Target: a cytoplasmic protein from Pseudomonadota, possibly a single domain.

Target sequence (residues unprefixed): MNDFDADALKRLVTVTMPFGKHKGTVIADLPGNYLNWFAREGFPPGQIGALLALMHELDHNGLSHLLRPLRGRT

Starting antibody Fv (heavy H:, light L:, each numbered sequentially): VH: EVQLVQSGAEVKKPGSSVKVSCKASGGTFSSYYFSWVRQAPGQGLEWMGAIDPEDGTANYAQKFQGRVTITADESTSTAYMELSSLRSEDTAVYYCARTVKSSGAMDYWGQGTLVTVSS VL: NFMLTQPHSVSESPGKTVTISCTRSSGLLLKVYFQWYQQRPGSAPTTVIYEDSKRASGVPDRFSGSIDSSSNSASLTISGLKTEDEADYYCQSSIPLLKFAVFGGGTKLTVL

The two are predicted to dock like this:
């Protein structure tokens, strides 16, 4: 069991964007272009920035579809 | 003693489907993931996908999404991989591997199933 | 792309030591375990190293695994090389919660 990454991955499908154009959207549902913009301009500090960076990494590597079984789980 | 035994070699025409079985013995079937890994002649190992028999959920490599279906039958301790719309480049040895859920380590492998797709 | 890069081939004489590298793509944020598998011609792979540095049952202690503290790479070291060690070696990493795995391209070890 990989506890370090499990919590972060689960947060991608539960945490919502707290500001901006896509406020209220679950992080895992953010558009790729929006994530790319953060990658170019810099991710915000703190936990939300770390989640955006992780989501960008999954999306950039073609792995975002693997999050589907985690959605709606407790 | 843990053992994974796969179904026999198959020869298929392009456009058809193949379903390979992997019977596990010597362990608790639902306590592990079961992964499918293929190897084309002279090539390396390629992950196709995996299933958790406990909840029946499977994930697939993007390359195979839409063509591969991985299932498991706990009552027979058997995992299955079905690949559709076969092409000549799908000619490979297909392995099942028992996968430790906490680390992703593939601790036991089946003997492999050669699938030949010829026109 | 989530990729693991290995040298295509390595060779060394019996009794010597060889190290096979495995490097993840740059920019990866996830900390993951590395595994190593041995594959002889005509045979299924077998586990050599799991969880970075743990030897699988029956594997001689001359096989060892290590990781760089920066977590971008792993190494398989085989000391006291024997002709029976001649095989292909694959590194593997995974994201277990996603059931995802990726293999390196494999390294052919020749013992001269």
């Amino acid at each position: 069991m990989n506890d370090f990454d499990a919590d972060a991955l689960k947060r991608l499908v539960t945490v919502t964007m707290p500001f901006g154009k896509h406020k209220g959207t679950v992080i895992a549902d953010l558009p790729g272009n929006y994530l790319n913009w953060f990658a170019r301009e810099g991710f915000p500090p703190g936990q939300i920035g770390a989640l955006l960076a992780l989501m960008h990494e999954l999306d950039h590597n073609g792995l975002s579809h693997l999050l589907r079984p985690l959605r709606g789980r407790t | 003693e843990v053992q994974l035994v796969q179904s026999g070699a198959e020869v298929k025409k392009p456009g058809s489907s193949v379903k390979v079985s992997c019977k596990a013995s010597g362990g608790t079937f639902s306590s592990y993931y079961f992964s499918w890994v293929r190897q084309a002649p002279g090539q390396g190992l390629e992950w196709m996908g995996a299933i958790d028999p406990e909840d029946g959920t499977a994930n697939y490599a993007q390359k195979f999404q839409g063509r591969v279906t991985i299932t498991a039958d706990e009552s027979t301790s058997t995992a299955y991989m079905e690949l559709s719309s076969l092409r000549s480049e799908d000619t490979a040895v297909y392995y099942c591997a028992r996968t430790v859920k906490s680390s992703g380590a593939m601790d036991y492998w089946g003997q492999g199933t050669l699938v030949t797709v010829s026109s | 792309n989530f990729m693991l890069t290995q040298p295509h081939s390595v060779s060394e004489s019996p009794g010597k030591t060889v190290t096979i590298s495995c490097t993840r793509s740059s920019g990866l944020l996830l900390k993951v375990y590395f595994q190593w598998y041995q594959q002889r011609p005509g045979s299924a792979p077998t586990t050599v190293i799991y969880e970075d540095s743990k030897r699988a049952s029956g594997v001689p202690d001359r096989f060892s695994g290590s990781i760089d503290s920066s977590s971008n790479s792993a190494s398989l070291t085989i000391s006291g090389l024997k002709t029976e060690d001649e095989a292909d070696y694959y590194c593997q990493s995974s994201i277990p919660l996603l059931k995802f795995a990726v293999f390196g391209g494999g390294t052919k070890l020749t013992v001269l």

Every structure and binding outcome described here is a computational prediction, not a measurement.

## Step 1

H:N59→V replaces a CDR-H2 asparagine that hydrogen-bonds to the backbone of target L66 and rests against L66 and P69. Taken alone, this variant is predicted to bind less tightly than the template (the best design so far), which stays unchanged. Valine still touches both residues, so the lost hydrogen bond is the likely cost in this background.

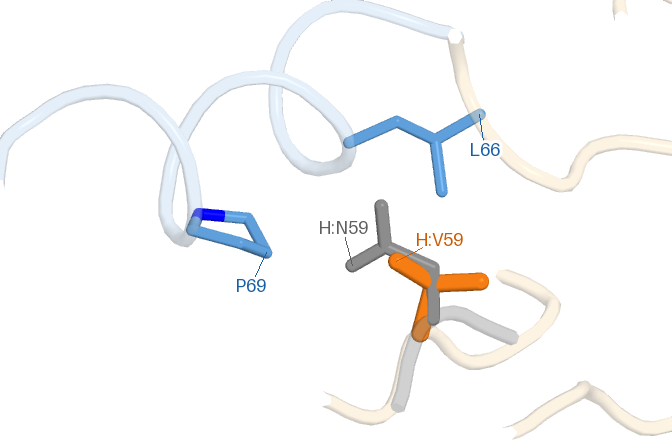
H:N59→V, with the old side chain in gray, the new one in orange, and target L66 and P69 in blue. Only one of the repeated predictions is pictured each time, with dashes for its possible hydrogen bonds; a bond that most other predictions lack is treated as absent in the text.

## Step 2

L:I95→Y + L:L97→I alters CDR-L3, where L:I95 grazes target L9 and L63, and L:L97 contacts A6, L9, K10 and L70. For binding, the pair is predicted to be highly detrimental and is discarded. The complex cannot be modelled reliably, so contacts offer no explanation.

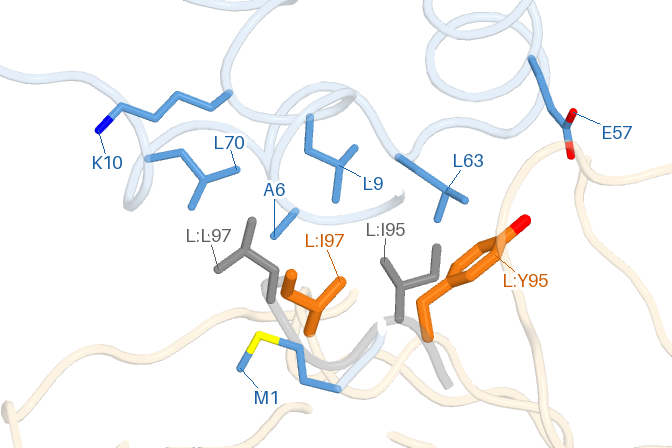
L:I95→Y + L:L97→I with target A6, L9, K10, L63 and L70.

## Step 3

In H:V100→G + L:L28→F + L:K99→L, only L:L28 starts with a steady contact, against target E57. The computed verdict on binding is unfavorable, and the template stands. Phenylalanine additionally reaches L58 and L63, and H:T57 gains a hydrogen bond to R73, while the other swapped positions remain unengaged. These gains do not explain the decline.

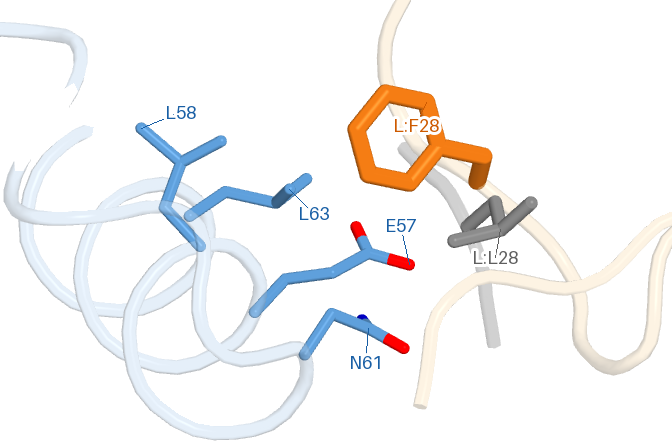
L:L28→F with target E57, L58, N61 and L63.

## Step 4

H:A58→K + L:F34→D changes a CDR-H2 alanine that brushes target P69 and a CDR-L1 phenylalanine without steady target contact. This variant is expected to bind more tightly than the template, and replaces it. Neither new side chain adds contacts. Elsewhere, the L:F2 hydrogen bond with N61 becomes backbone-to-backbone, and L:L97 trades L70 for D5. The benefit appears indirect and cannot be assigned to either swap.

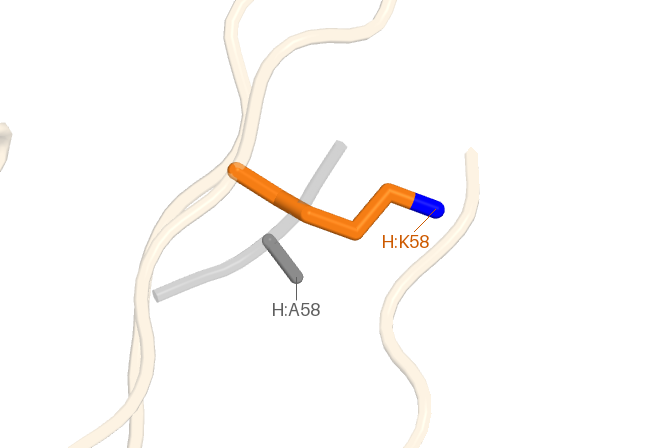
H:A58→K, with no target residue near enough to draw.

## Step 5

L:L97→I exchanges the leucine lying against target D5, A6 and L9 for its isomer. For binding, the swap is predicted to be neutral, and it is not adopted. Isoleucine keeps the same partners, although L:F2 stops packing against N61. This patch probably accepts either branching pattern at this size.

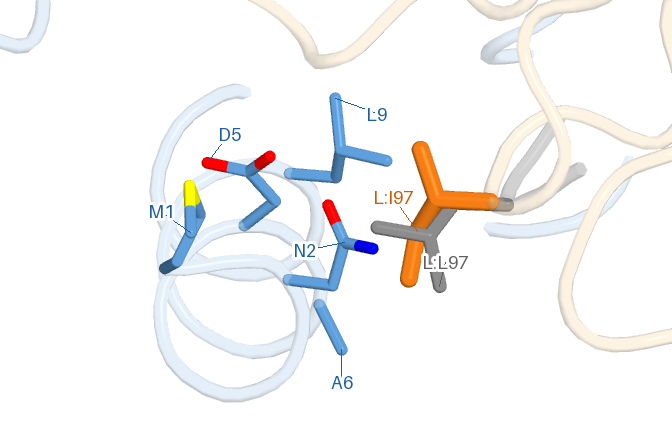
L:L97→I with target D5, A6 and L9.

## Step 6

L:S26→Q + L:L97→V changes a CDR-L1 serine hydrogen-bonded to target N61, along with the leucine on D5, A6 and L9. The predicted effect on binding is strongly unfavorable, and both swaps are dropped. Glutamine hydrogen-bonds to H60 and N61 and leans on N61, while valine retains the leucine's partners. The contacts leave the loss unexplained.

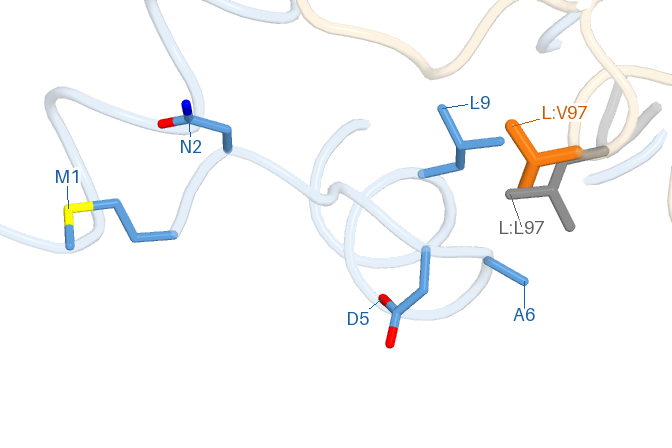
L:L97→V with target D5, A6 and L9.

## Step 7

L:S26→K + L:L28→K + L:L97→Y replaces the serine bonded to target N61, the leucine on E57 and the leucine on D5, A6 and L9. Taken as a whole, the variant is predicted to bind far less tightly than the template, which is retained. No dependable binding geometry emerges, and no single swap can be blamed.

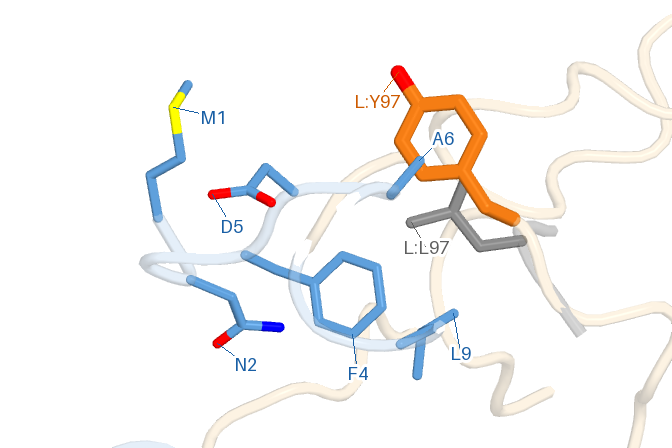
L:L97→Y with target F4, D5, A6 and L9.

## Step 8

L:S26→G removes the side chain that hydrogen-bonds to target N61. For binding, this is expected to be highly detrimental, so serine stays. Glycine makes no lasting contact, and L:L30 loses its backbone hydrogen bond to E57, although H:Q62 gains a bond to H65. Losing the hydroxyl while adding backbone flexibility may loosen CDR-L1.

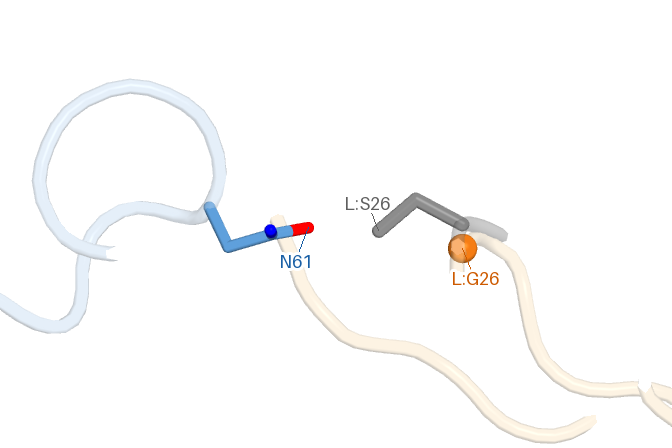
L:S26→G with target N61.

## Step 9

L:S26→Y puts an aromatic ring in place of the same serine bonded to target N61. The computed call on binding is strongly unfavorable, and the template holds. Tyrosine lies against H60 and N61 without the hydrogen bond, suggesting that bulk cannot substitute for a short, well-placed polar contact.

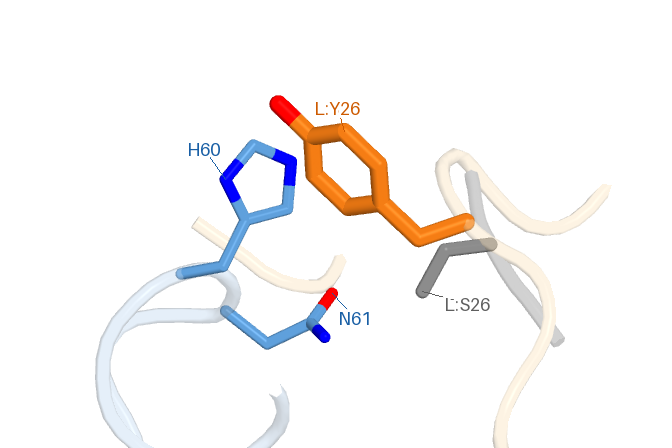
L:S26→Y with target H60 and N61.

## Step 10

L:L29→H replaces a CDR-L1 leucine that touches target A53 and E57 and hydrogen-bonds to E57 through its backbone. Taken alone, this variant is predicted to bind more tightly, and it becomes the template. Histidine leaves A53, contacts M1, F4 and E57, and keeps the backbone bond. It adds a side-chain hydrogen bond to E57 and a backbone-to-backbone bond with F4.

Nearby, L:L28 reaches L63, while L:F2 loses its packing against N61 and L:L30 its bond to E57. Because imidazole can both pack and donate a hydrogen bond to a carboxylate, it probably helps bridge the target's N-terminal loop and the E57 helix.

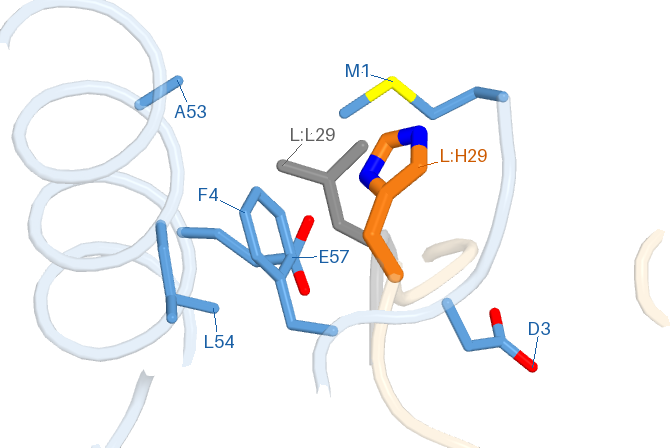
L:L29→H with target M1, F4, A53 and E57.

## Step 11

L:L98→I changes the CDR-L3 leucine seated on target L9 and L66. For binding, the swap is predicted to be highly detrimental and is rejected. Isoleucine keeps L66 but trades L9 for L70, and L:F2 loses L63. Since hydrophobicity hardly changes, side-chain shape is the likely issue.

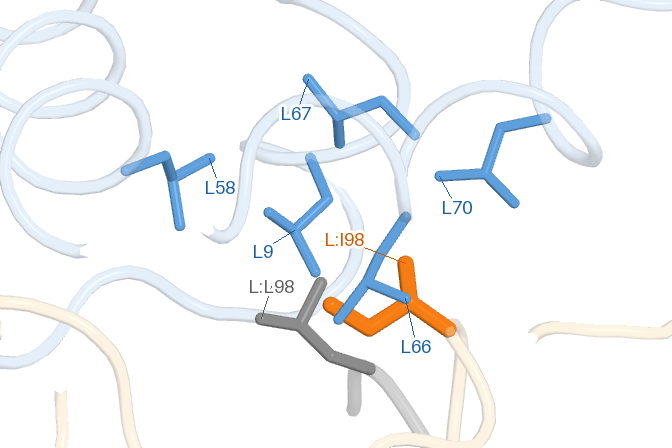
L:L98→I with target L9, L66 and L70.

## Step 12

H:K58→P + L:L28→F + L:H29→L replaces a lysine grazing target P69, a leucine on E57 and L63, and the histidine engaging M1, F4 and E57. The modelled effect on binding is strongly unfavorable, and none is kept.

Proline has no steady contact, and neighboring H:N59 loses P69 and its hydrogen bond to L66. Phenylalanine adds L58 and N61, while L:F2 loses L63. L:L29 gains A53 and a backbone bond to N2, but lacks the F4 backbone bond and the side-chain bond to E57. Lost hydrogen bonds in either chain could contribute.

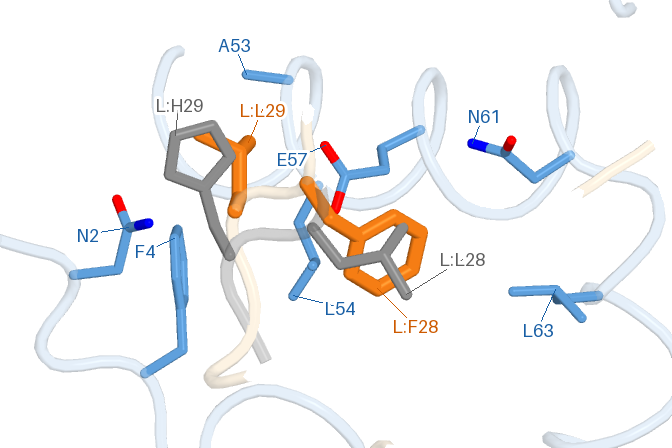
L:L28→F + L:H29→L with target F4, A53, E57, N61 and L63.

## Step 13

L:L30→N puts an amide where a CDR-L1 leucine meets target F4, L9 and L54. On its own, this variant is expected to bind far less tightly than the template, so leucine remains. Asparagine makes only a backbone-to-backbone bond with D3. L:K31 and L:I95 pick up F4, and L:F2 packs against N61, but L:H29 loses its F4 bond and both L:F2 and L:L28 leave L63. The leucine appears to be a hydrophobic anchor that positions its neighbors.

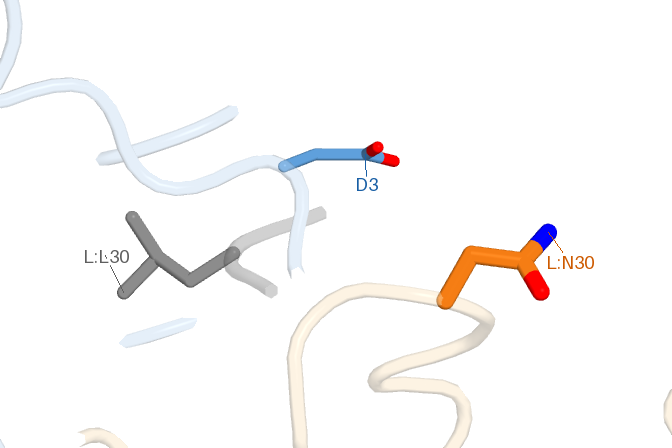
L:L30→N with target D3, the old binder superimposed on the new pose.

## Step 14

H:S30→R + H:N59→V + L:G27→K changes a CDR-H1 serine without steady contact, the asparagine touching target L66 and P69 and bonded to the L66 backbone, and a glycine skimming E57. For binding, the combination is predicted to be beneficial, and it becomes the template.

Arginine remains unengaged, lysine only skims E57, and valine contacts just L66. H:T57 gains P69, and L:L28 loses L63. Added positive charge might complement the target's acidic residues at a distance, but no swap is isolated here, and H:N59→V alone is unfavorable in the starting background.

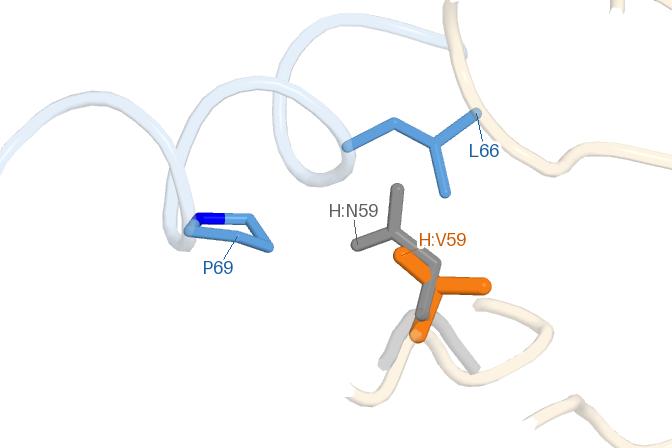
H:N59→V with target L66 and P69.

## Step 15

L:L28→P replaces the leucine resting on target E57. The computed verdict on binding is strongly unfavorable, and the swap is dropped. Proline only brushes N2 and E57, L:H29 loses its backbone bond with F4, and L:L97 leaves L9. Proline's constrained backbone probably distorts CDR-L1.

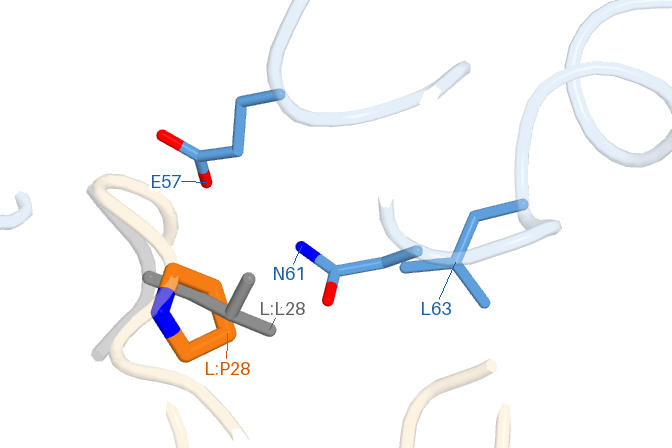
L:L28→P with target E57, N61 and L63.

## Step 16

H:V59→N + L:H29→L reverts the valine on target L66 and the histidine bonded to F4 and E57. The resulting variant is predicted to bind less tightly than the template, which stands. Asparagine touches L66 without recovering its hydrogen bond, and H:T57 loses P69. Leucine contacts F4, A53 and E57 but keeps only the backbone bond to E57, while L:L30 gains a backbone bond to E57 and loses L9. The result is consistent with a role for the histidine's bonds, though either reversion may contribute.

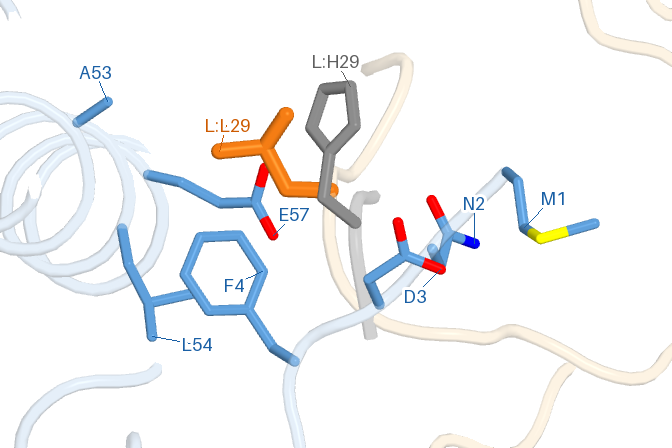
L:H29→L with target F4, A53 and E57.

## Step 17

L:L98→Y replaces the leucine on target L9 and L66 with a larger, aromatic residue. For binding, this is expected to be highly detrimental, and leucine is retained. Tyrosine adds L58 and L67, and L:L28 regains L63, but H:V59 loses L66 and L:L30 loses L54. The ring may wedge neighboring contacts apart, again suggesting a site sensitive to shape.

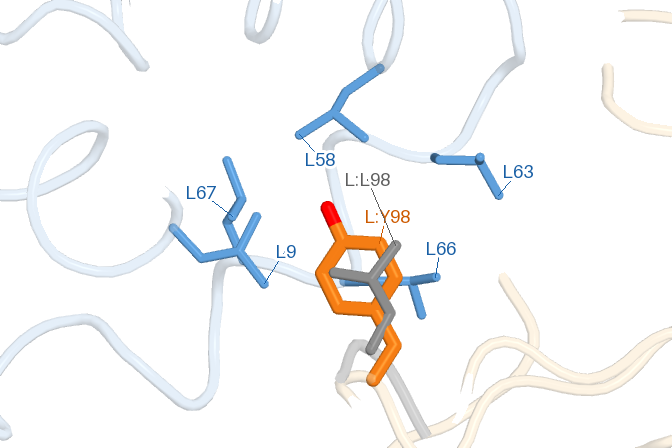
L:L98→Y with target L9, L58, L66 and L67.

## Final design and target preferences

The best design is that of step 14, predicted to bind far better than the start. It carries H:S30→R + H:A58→K + H:N59→V + L:G27→K + L:L29→H + L:F34→D.

Final sequence: VH: EVQLVQSGAEVKKPGSSVKVSCKASGGTFRSYYFSWVRQAPGQGLEWMGAIDPEDGTKVYAQKFQGRVTITADESTSTAYMELSSLRSEDTAVYYCARTVKSSGAMDYWGQGTLVTVSS VL: NFMLTQPHSVSESPGKTVTISCTRSSKLHLKVYDQWYQQRPGSAPTTVIYEDSKRASGVPDRFSGSIDSSSNSASLTISGLKTEDEADYYCQSSIPLLKFAVFGGGTKLTVL

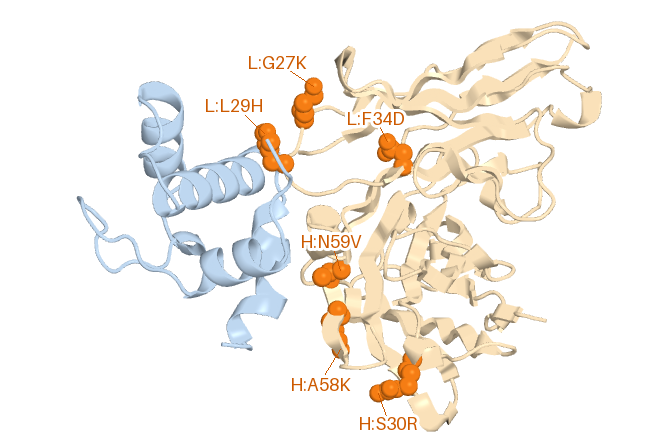
The final complex, with the target in pale blue, the binder in pale orange and side chains that differ from the start as orange spheres.

The predictions favor an interface led by the light chain, with closely fitted hydrophobic side chains: leucine at L:30 against target F4, L9 and L54, leucine at L:98 against L9 and L66, and leucine or isoleucine at L:97 against D5, A6 and L9. Around these, they favor specific hydrogen bonds, from serine at L:26 to N61 and from histidine at L:29 to E57 and, through its backbone, F4.

Positions never varied complete the modelled site: L:F2 on N61 and L63, L:F100 on L63 and L66, and H:T57, H:Y60, H:Q62 and H:Q65 along H65, R68 and P69. The choice between asparagine and valine at H:59, against L66, remains unsettled.

The predictions argue against glycine or tyrosine at L:26, proline at L:28, a polar amide at L:30, and β-branching or aromatic bulk at L:98. Reaching more target residues with a larger side chain does not by itself improve predicted binding.